The target is coiled-coil-helix-coiled-coil-helix domain-containing protein 7 from Ciona intestinalis.

Target sequence: MAGKKTTNYFNRDVNPCVEEQKESIACLEGNNYKKDKCNIPFANYQECVGFWKNVSRKRNQQGIQPAIPTLSEQEQIKRFLGDKLPYIALSDS

Starting antibody Fv, numbered sequentially along each chain: VH: EVKLQQSGAELVKPGASVKLSCTASGFTIIKHYMHWVKQRPGQGLEWIGRIFAYFEFIKYDPKFQGKATITVDMYSNIAYLRLTSLTSEDTAVYYCGRKLGLILLDLWGAGTTVTVSS VL: DIELTQSPSSVPVTLGESVSISCRSSTSYDDDGFPPSVYWFLQRPGQSPQLLIYYNNARESGVSDRFSGSGSGTDFTLRISRVEAGDFGVYYCLQKLDDVPTFGSGTKLEIK

Nothing here comes from a binding experiment; every structure and outcome is a prediction.

## Design 1: VH Leu102→Trp

Compared with the starting design, which is the running best, VH Leu102→Trp is predicted to bind far worse. The leucine in CDR-H3 packs against target Asn44, Glu47 and Tyr87. Tryptophan keeps Glu47 but trades the others for Ile40, Ala43 and Ile88. VH Lys99 and VL Asn57 also lose hydrogen bonds to the target backbone, and VL Tyr54 leaves Ile40, suggesting that the bulky ring displaces its neighbours.

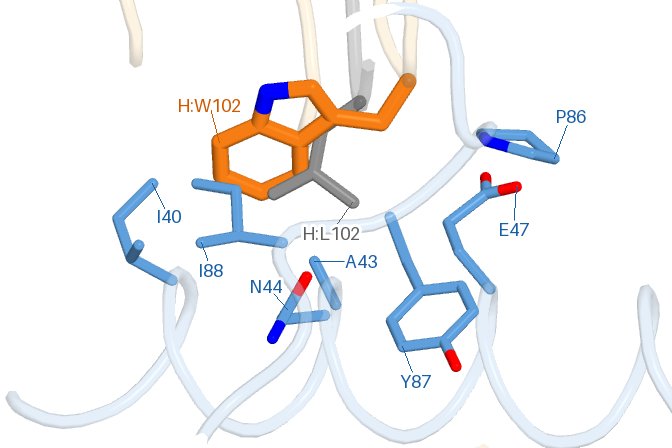
VH Leu102→Trp near target Asn44, Glu47 and Tyr87, with the old side chain gray, the new one orange and target residues blue. In every panel, a dashed line is a polar contact in that particular model; the text follows the consensus of the predictions, so the two can differ.

## Design 2: VL Pro35→Thr

VL Pro35→Thr likely makes a looser binder than the running best. This CDR-L1 proline rests against target Asn39, Phe42 and Ala43, whereas threonine finds no lasting contact. VL Phe34 picks up Phe42 and VL Tyr55 picks up Ile40, but these apparently cannot replace a compact ring that also restrains the loop.

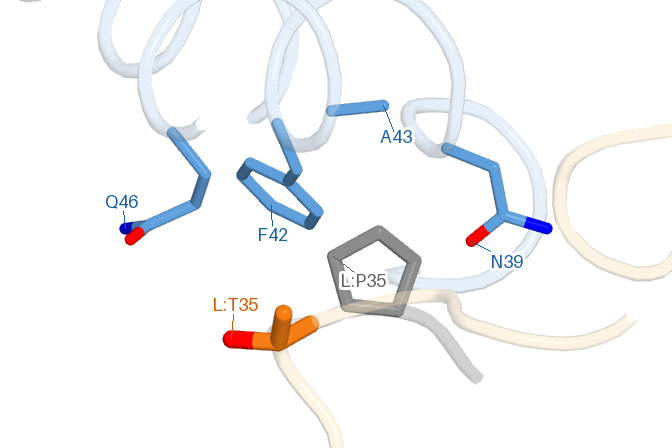
VL Pro35→Thr beside target Asn39, Phe42, Ala43 and Gln46.

## Design 3: VH Tyr33→Arg/VL Tyr54→Trp

With VH Tyr33→Arg/VL Tyr54→Trp, the complex is expected to form far less readily. VH Tyr33 normally hydrogen-bonds to target Asn54 and lies against Pro86, while framework residue VL Tyr54 touches Ile40. The mutant has no reliable binding position, so its contacts can't be read. Either the lost ring in VH or the larger one in VL could be responsible.

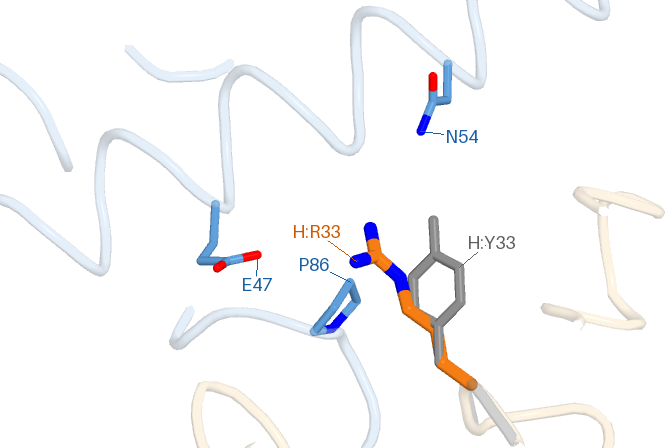
VH Tyr33→Arg with target Glu47, Asn54 and Pro86.

## Design 4: VL Pro35→Ile

The VL Pro35→Ile variant is predicted to bind worse than the running best. Isoleucine retains proline's contacts with target Asn39 and Phe42, loses Ala43, and adds a hydrogen bond from its backbone to Gln46. Since both a polar and a hydrophobic replacement fall short, proline's shape probably matters more than hydrophobicity alone.

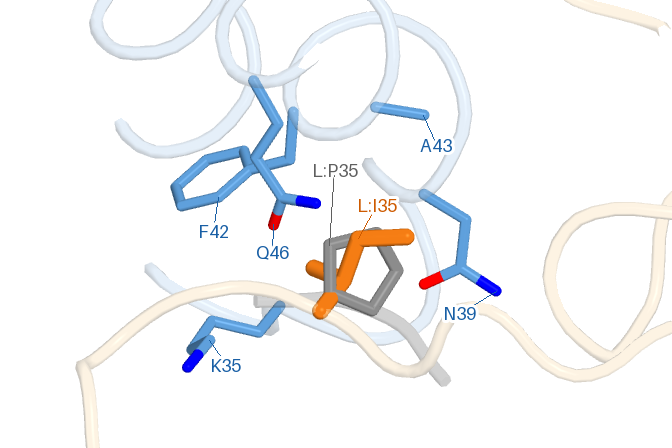
VL Pro35→Ile among target Asn39, Phe42, Ala43 and Gln46.

## Design 5: VH Leu102→Asp

VH Leu102→Asp is expected to loosen binding a great deal. Leucine's packing against target Asn44, Glu47 and Tyr87 disappears, aspartate makes no stable contact, and the antibody docks differently. A carboxylate would be costly to bury beside Glu47. Taken with the tryptophan result, this suggests a site suited to a medium-sized nonpolar side chain.

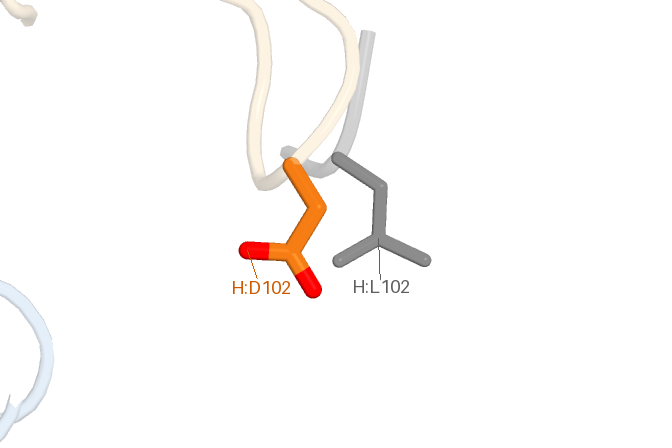
VH Leu102→Asp, with the old binder laid onto the new pose and no target residue close enough to draw.

## Design 6: VH Ile30→Val/VL Tyr55→Glu

After VH Ile30→Val/VL Tyr55→Glu, the modelled complex forms about as readily as before. VH Ile30 only grazes target Phe80, and valine loses that touch. VL Tyr55, in CDR-L2, contacts Ala43 and hydrogen-bonds to Glu47 and, through its backbone, Asn39. Glutamate lies against Ile40 and Ala43 but brings a like charge near Glu47, and VL Pro35 loses its packing.

Meanwhile VL Asp32 gains a salt bridge to target Lys53 and VL Phe34 reaches Val49, which may offset the losses. The running best stays.

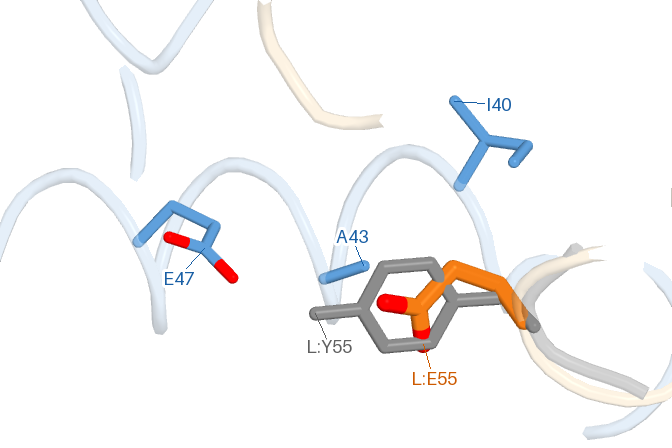
VL Tyr55→Glu beside target Ile40, Ala43 and Glu47.

## Design 7: VH Phe57→His/VL Tyr54→Trp

Binding is predicted to be far worse for VH Phe57→His/VL Tyr54→Trp. In the running best, VH Phe57 in CDR-H2 covers target Phe51, Asn54 and Val55, and VL Tyr54 meets Ile40. No dependable complex emerges for the mutant. A polar histidine may suit the largely hydrophobic patch poorly, but the VL tryptophan also appears in design 3 and could explain both results.

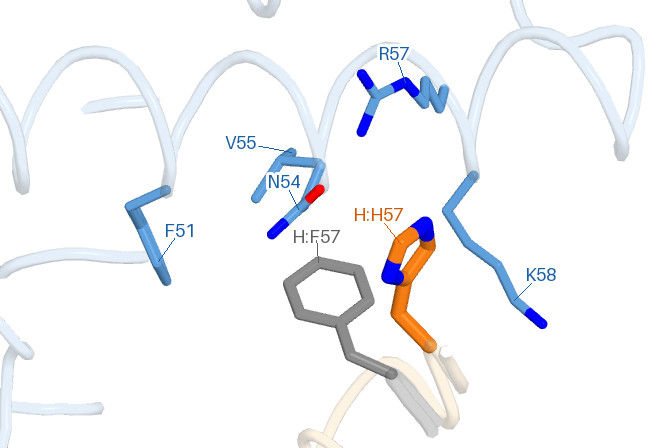
VH Phe57→His near target Phe51, Asn54 and Val55.

## Design 8: VH Phe52→Val/Leu102→Asn

VH Phe52→Val/Leu102→Asn likely gives a much looser binder. The pair alters two packing sites at once: VH Phe52 against target Phe51 and Leu81, and VH Leu102 against Asn44, Glu47 and Tyr87. Valine is shorter and asparagine is polar, so either could matter, and the docking is too uncertain to separate them.

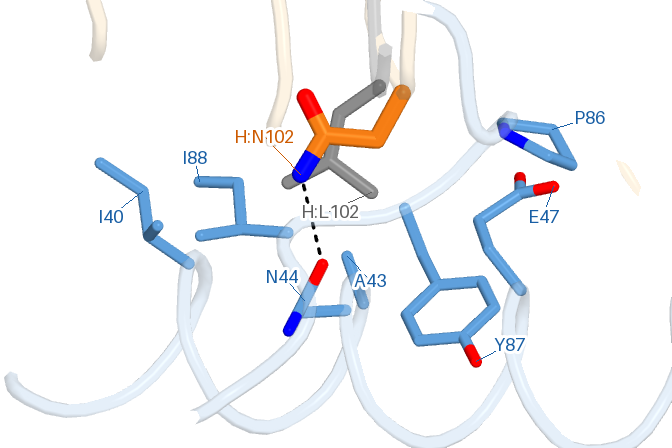
VH Leu102→Asn with target Asn44, Glu47 and Tyr87.

## Design 9: VH Phe52→Gly

Upon VH Phe52→Gly, the complex is expected to form far less readily. Glycine removes the CDR-H2 ring that lies against target Phe51 and Leu81, and the antibody finds no convincing placement. This single mutation marks Phe52 as a likely hydrophobic anchor, although glycine may also make the loop too flexible.

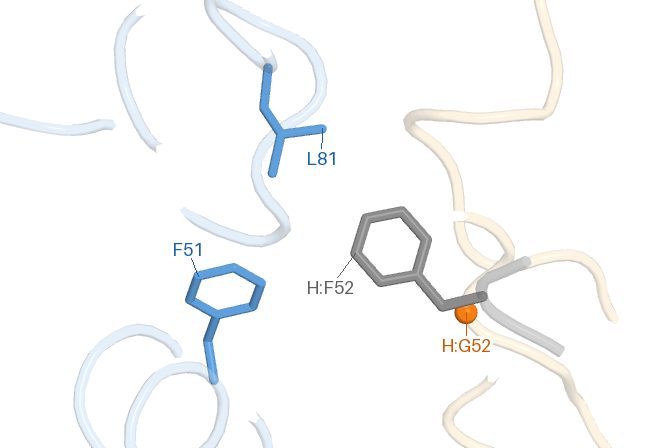
VH Phe52→Gly opposite target Phe51 and Leu81.

## Design 10: VH His32→Ser/VL Phe34→Gly

VH His32→Ser/VL Phe34→Gly is predicted to bind about as well as the running best, which it doesn't replace. VH His32 leans on target Lys84 and VL Phe34 on Gln46, and the smaller replacements merely brush those residues. VH Tyr33 also loses its hydrogen bond to target Asn54. Rings resting on flexible polar side chains may simply contribute little here.

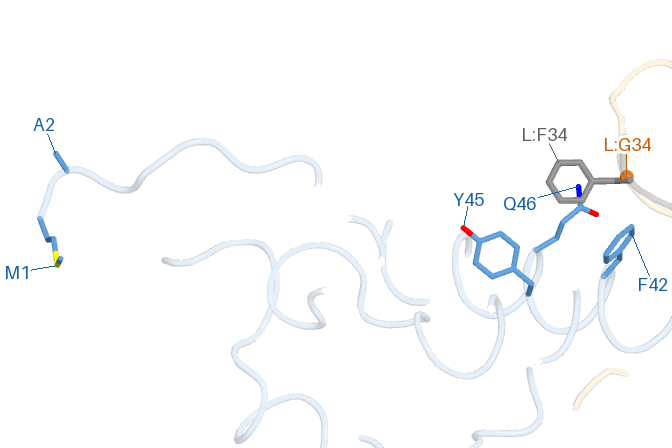
VL Phe34→Gly near target Phe42, Tyr45 and Gln46.

## Design 11: VH Tyr54→Phe/Phe57→Tyr

VH Tyr54→Phe/Phe57→Tyr likely makes a far looser binder. At VH position 54, phenylalanine keeps target Phe80 and adds Leu81. At VH position 57, tyrosine stays on Asn54 but leaves Phe51 and Val55 to pack against and hydrogen-bond with Arg57. Abandoning the hydrophobic patch is the more plausible cause, though neither mutation is tested alone.

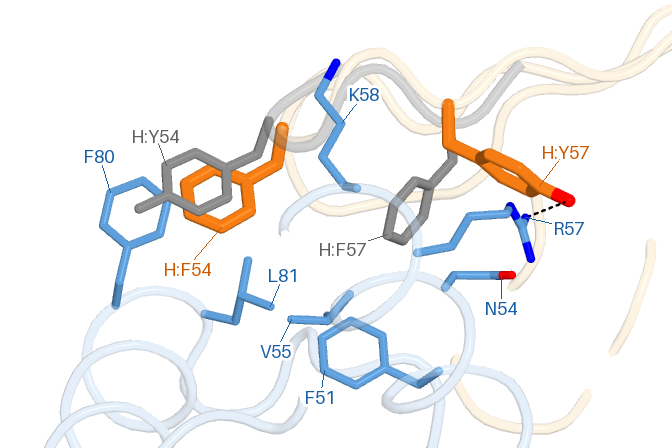
VH Tyr54→Phe/Phe57→Tyr with target Phe51, Val55, Arg57, Phe80 and Leu81.

## Design 12: VH Phe55→Leu/Phe57→Leu

With VH Phe55→Leu/Phe57→Leu, the complex is predicted to form more readily. VH Leu55 keeps target Phe51 and Ile77 while giving up Val55. VH Leu57 keeps Phe51, Asn54 and Val55 and adds Lys58. Nearby, VH Tyr54 reaches Leu81 and the VH Glu56 backbone hydrogen-bonds to Lys58, though VH Lys59 approaches the like-charged Arg57.

VL loses contacts with target Ile40 and Asp36. The leucines may let CDR-H2 settle more snugly while keeping it nonpolar, but the credit belongs to the pair. Both carry forward in the new running best.

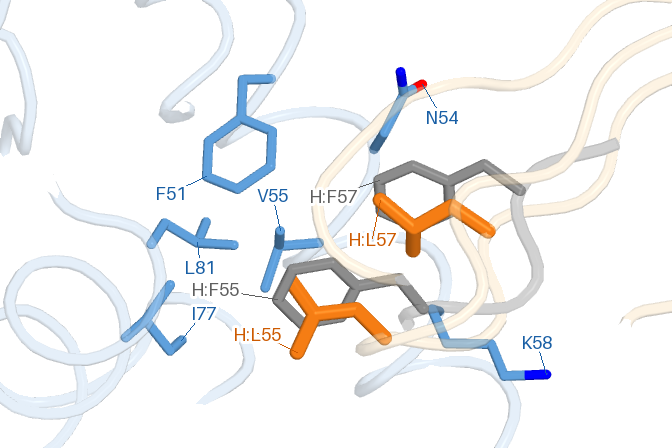
VH Phe55→Leu/Phe57→Leu against target Phe51, Val55, Lys58 and Ile77.

## Design 13: VH Leu55→Gln/VL Tyr39→Gln

Set against the running best, VH Leu55→Gln/VL Tyr39→Gln has far worse predicted binding. VH Gln55 keeps target Ile77 and touches Val55 but loses Phe51, and VH Ile30 slips off Phe80. In VL, only a marginal contact with Glu47 disappears. An amide on the hydrophobic patch is a reasonable suspect, although VL Tyr39 might also support the antibody's own loops.

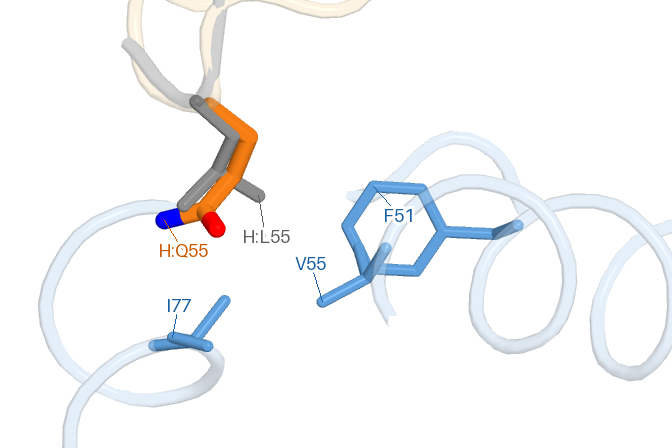
VH Leu55→Gln beside target Phe51, Val55 and Ile77.

## Design 14: VH Leu55→Phe/VL Pro36→Thr

VH Leu55→Phe/VL Pro36→Thr is predicted to make a looser binder than the running best. The restored phenylalanine adds target Val55 to Phe51 and Ile77, but VH Ile30 loses Phe80 and VH Tyr54 loses Leu81. Neither residue at VL position 36 holds a contact with the target. This fits the idea that leucine seats better at VH position 55, though removing the proline could reshape CDR-L1.

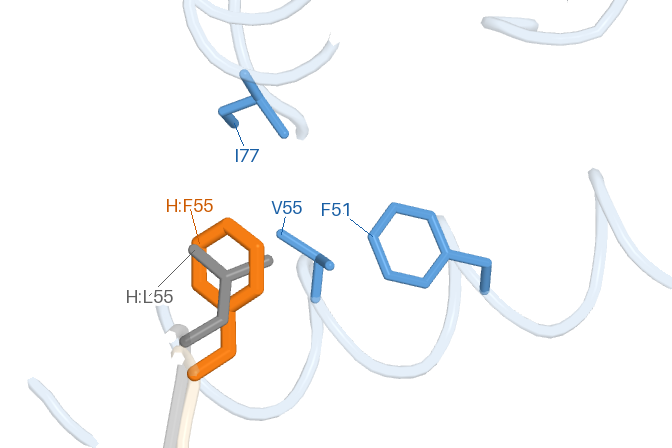
VH Leu55→Phe with target Phe51, Val55 and Ile77.

## Design 15: VH Leu57→Asn/VL Lys96→His

Upon VH Leu57→Asn/VL Lys96→His, the modelled complex forms far less readily. VH Leu57 spans target Phe51, Asn54, Val55 and Lys58, and VL Lys96 in CDR-L3 forms a salt bridge with Glu47. Asparagine is polar and histidine is mostly uncharged, so both interactions are at risk. The mutant settles into no trustworthy position, leaving the blame unresolved.

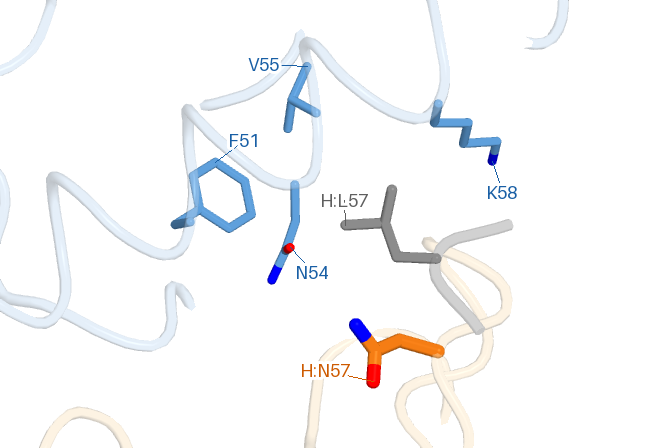
VH Leu57→Asn near target Phe51, Asn54, Val55 and Lys58.

## Design 16: VH Phe52→Thr

The VH Phe52→Thr variant is predicted to bind far worse than the running best. As with glycine, no reliable complex is found once the ring on target Phe51 and Leu81 is gone. Threonine adds little backbone flexibility, so missing hydrophobic bulk is the simpler explanation, and it fits the valine variant too.

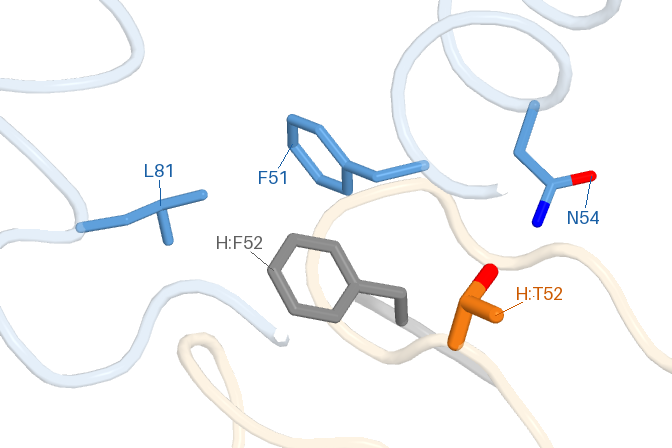
VH Phe52→Thr opposite target Phe51, Asn54 and Leu81.

## Design 17: VH Leu100→His/VL Asn56→Thr

VH Leu100→His/VL Asn56→Thr is expected to be neither tighter nor looser, and the running best stays. Before and after, VH position 100 only skims target Lys84 and VL position 56 only skims Asn39. Both seem peripheral enough to tolerate these changes, and the loss of VH Ile30's contact with Phe80 has no evident cost.

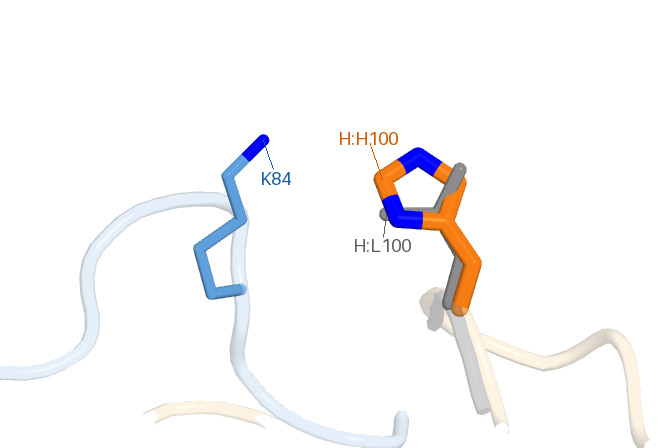
VH Leu100→His beside target Lys84.

## Design 18: VH Gly101→Arg

With VH Gly101→Arg, the complex is expected to form more readily. This CDR-H3 glycine scarcely reaches target Leu85 and Pro86. Arginine forms a salt bridge with Asp83, hydrogen-bonds to its backbone, and lies along Tyr87 and Ile88. Its long stem and charged tip appear to suit this mixed loop surface, outweighing the nearby positive Lys84 and VH Leu102's loss of Tyr87. The mutation is kept.

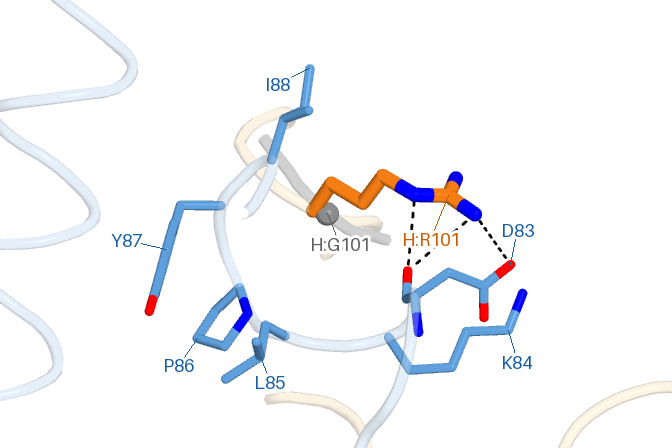
VH Gly101→Arg along the target loop from Asp83 to Ile88.

## The overall best

The best design carries VH Phe55→Leu/Phe57→Leu/Gly101→Arg, with VL unchanged. It is predicted to bind far better than the starting design, and its interface is modelled with confidence.

Final sequence: VH: EVKLQQSGAELVKPGASVKLSCTASGFTIIKHYMHWVKQRPGQGLEWIGRIFAYLELIKYDPKFQGKATITVDMYSNIAYLRLTSLTSEDTAVYYCGRKLRLILLDLWGAGTTVTVSS VL: DIELTQSPSSVPVTLGESVSISCRSSTSYDDDGFPPSVYWFLQRPGQSPQLLIYYNNARESGVSDRFSGSGSGTDFTLRISRVEAGDFGVYYCLQKLDDVPTFGSGTKLEIK

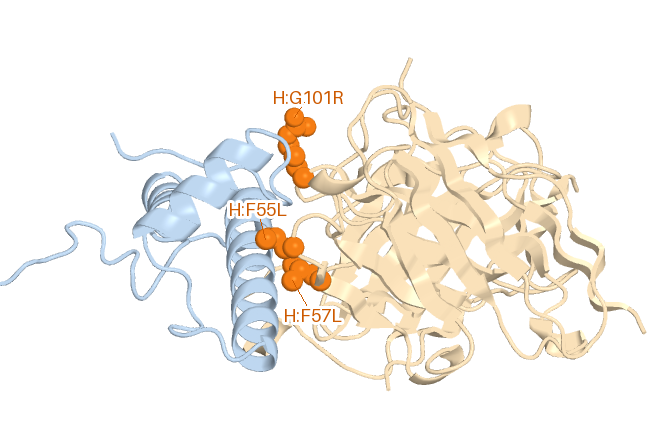
The final complex, with the target pale blue, the binder pale orange and the side chains that differ from the start as orange spheres.

## What this target wants

The predictions favor close nonpolar packing on the target patch formed by Phe51, Val55, Ile77, Phe80 and Leu81. That means keeping the ring at VH Phe52 and pairing leucines at VH positions 55 and 57. Small residues at 52 fare badly, as do polar ones at 55 or 57, though the latter are only tested alongside other mutations.

Around target Glu47, they favor leucine at VH position 102 over a bulky or acidic residue. VH Lys99 and VL Lys96 supply salt bridges there, although neither is tested alone. Arginine at VH position 101 suits the target loop, engaging Asp83, Tyr87 and Ile88, and proline is preferred at VL position 35, against Asn39, Phe42 and Ala43.

VH positions 30, 32 and 100 and VL positions 34, 55 and 56 look more forgiving in the pairs tried. The predictions discourage designs with VL Trp54 or VH Arg33, and they don't reward an added contact that pulls neighbouring residues off the target.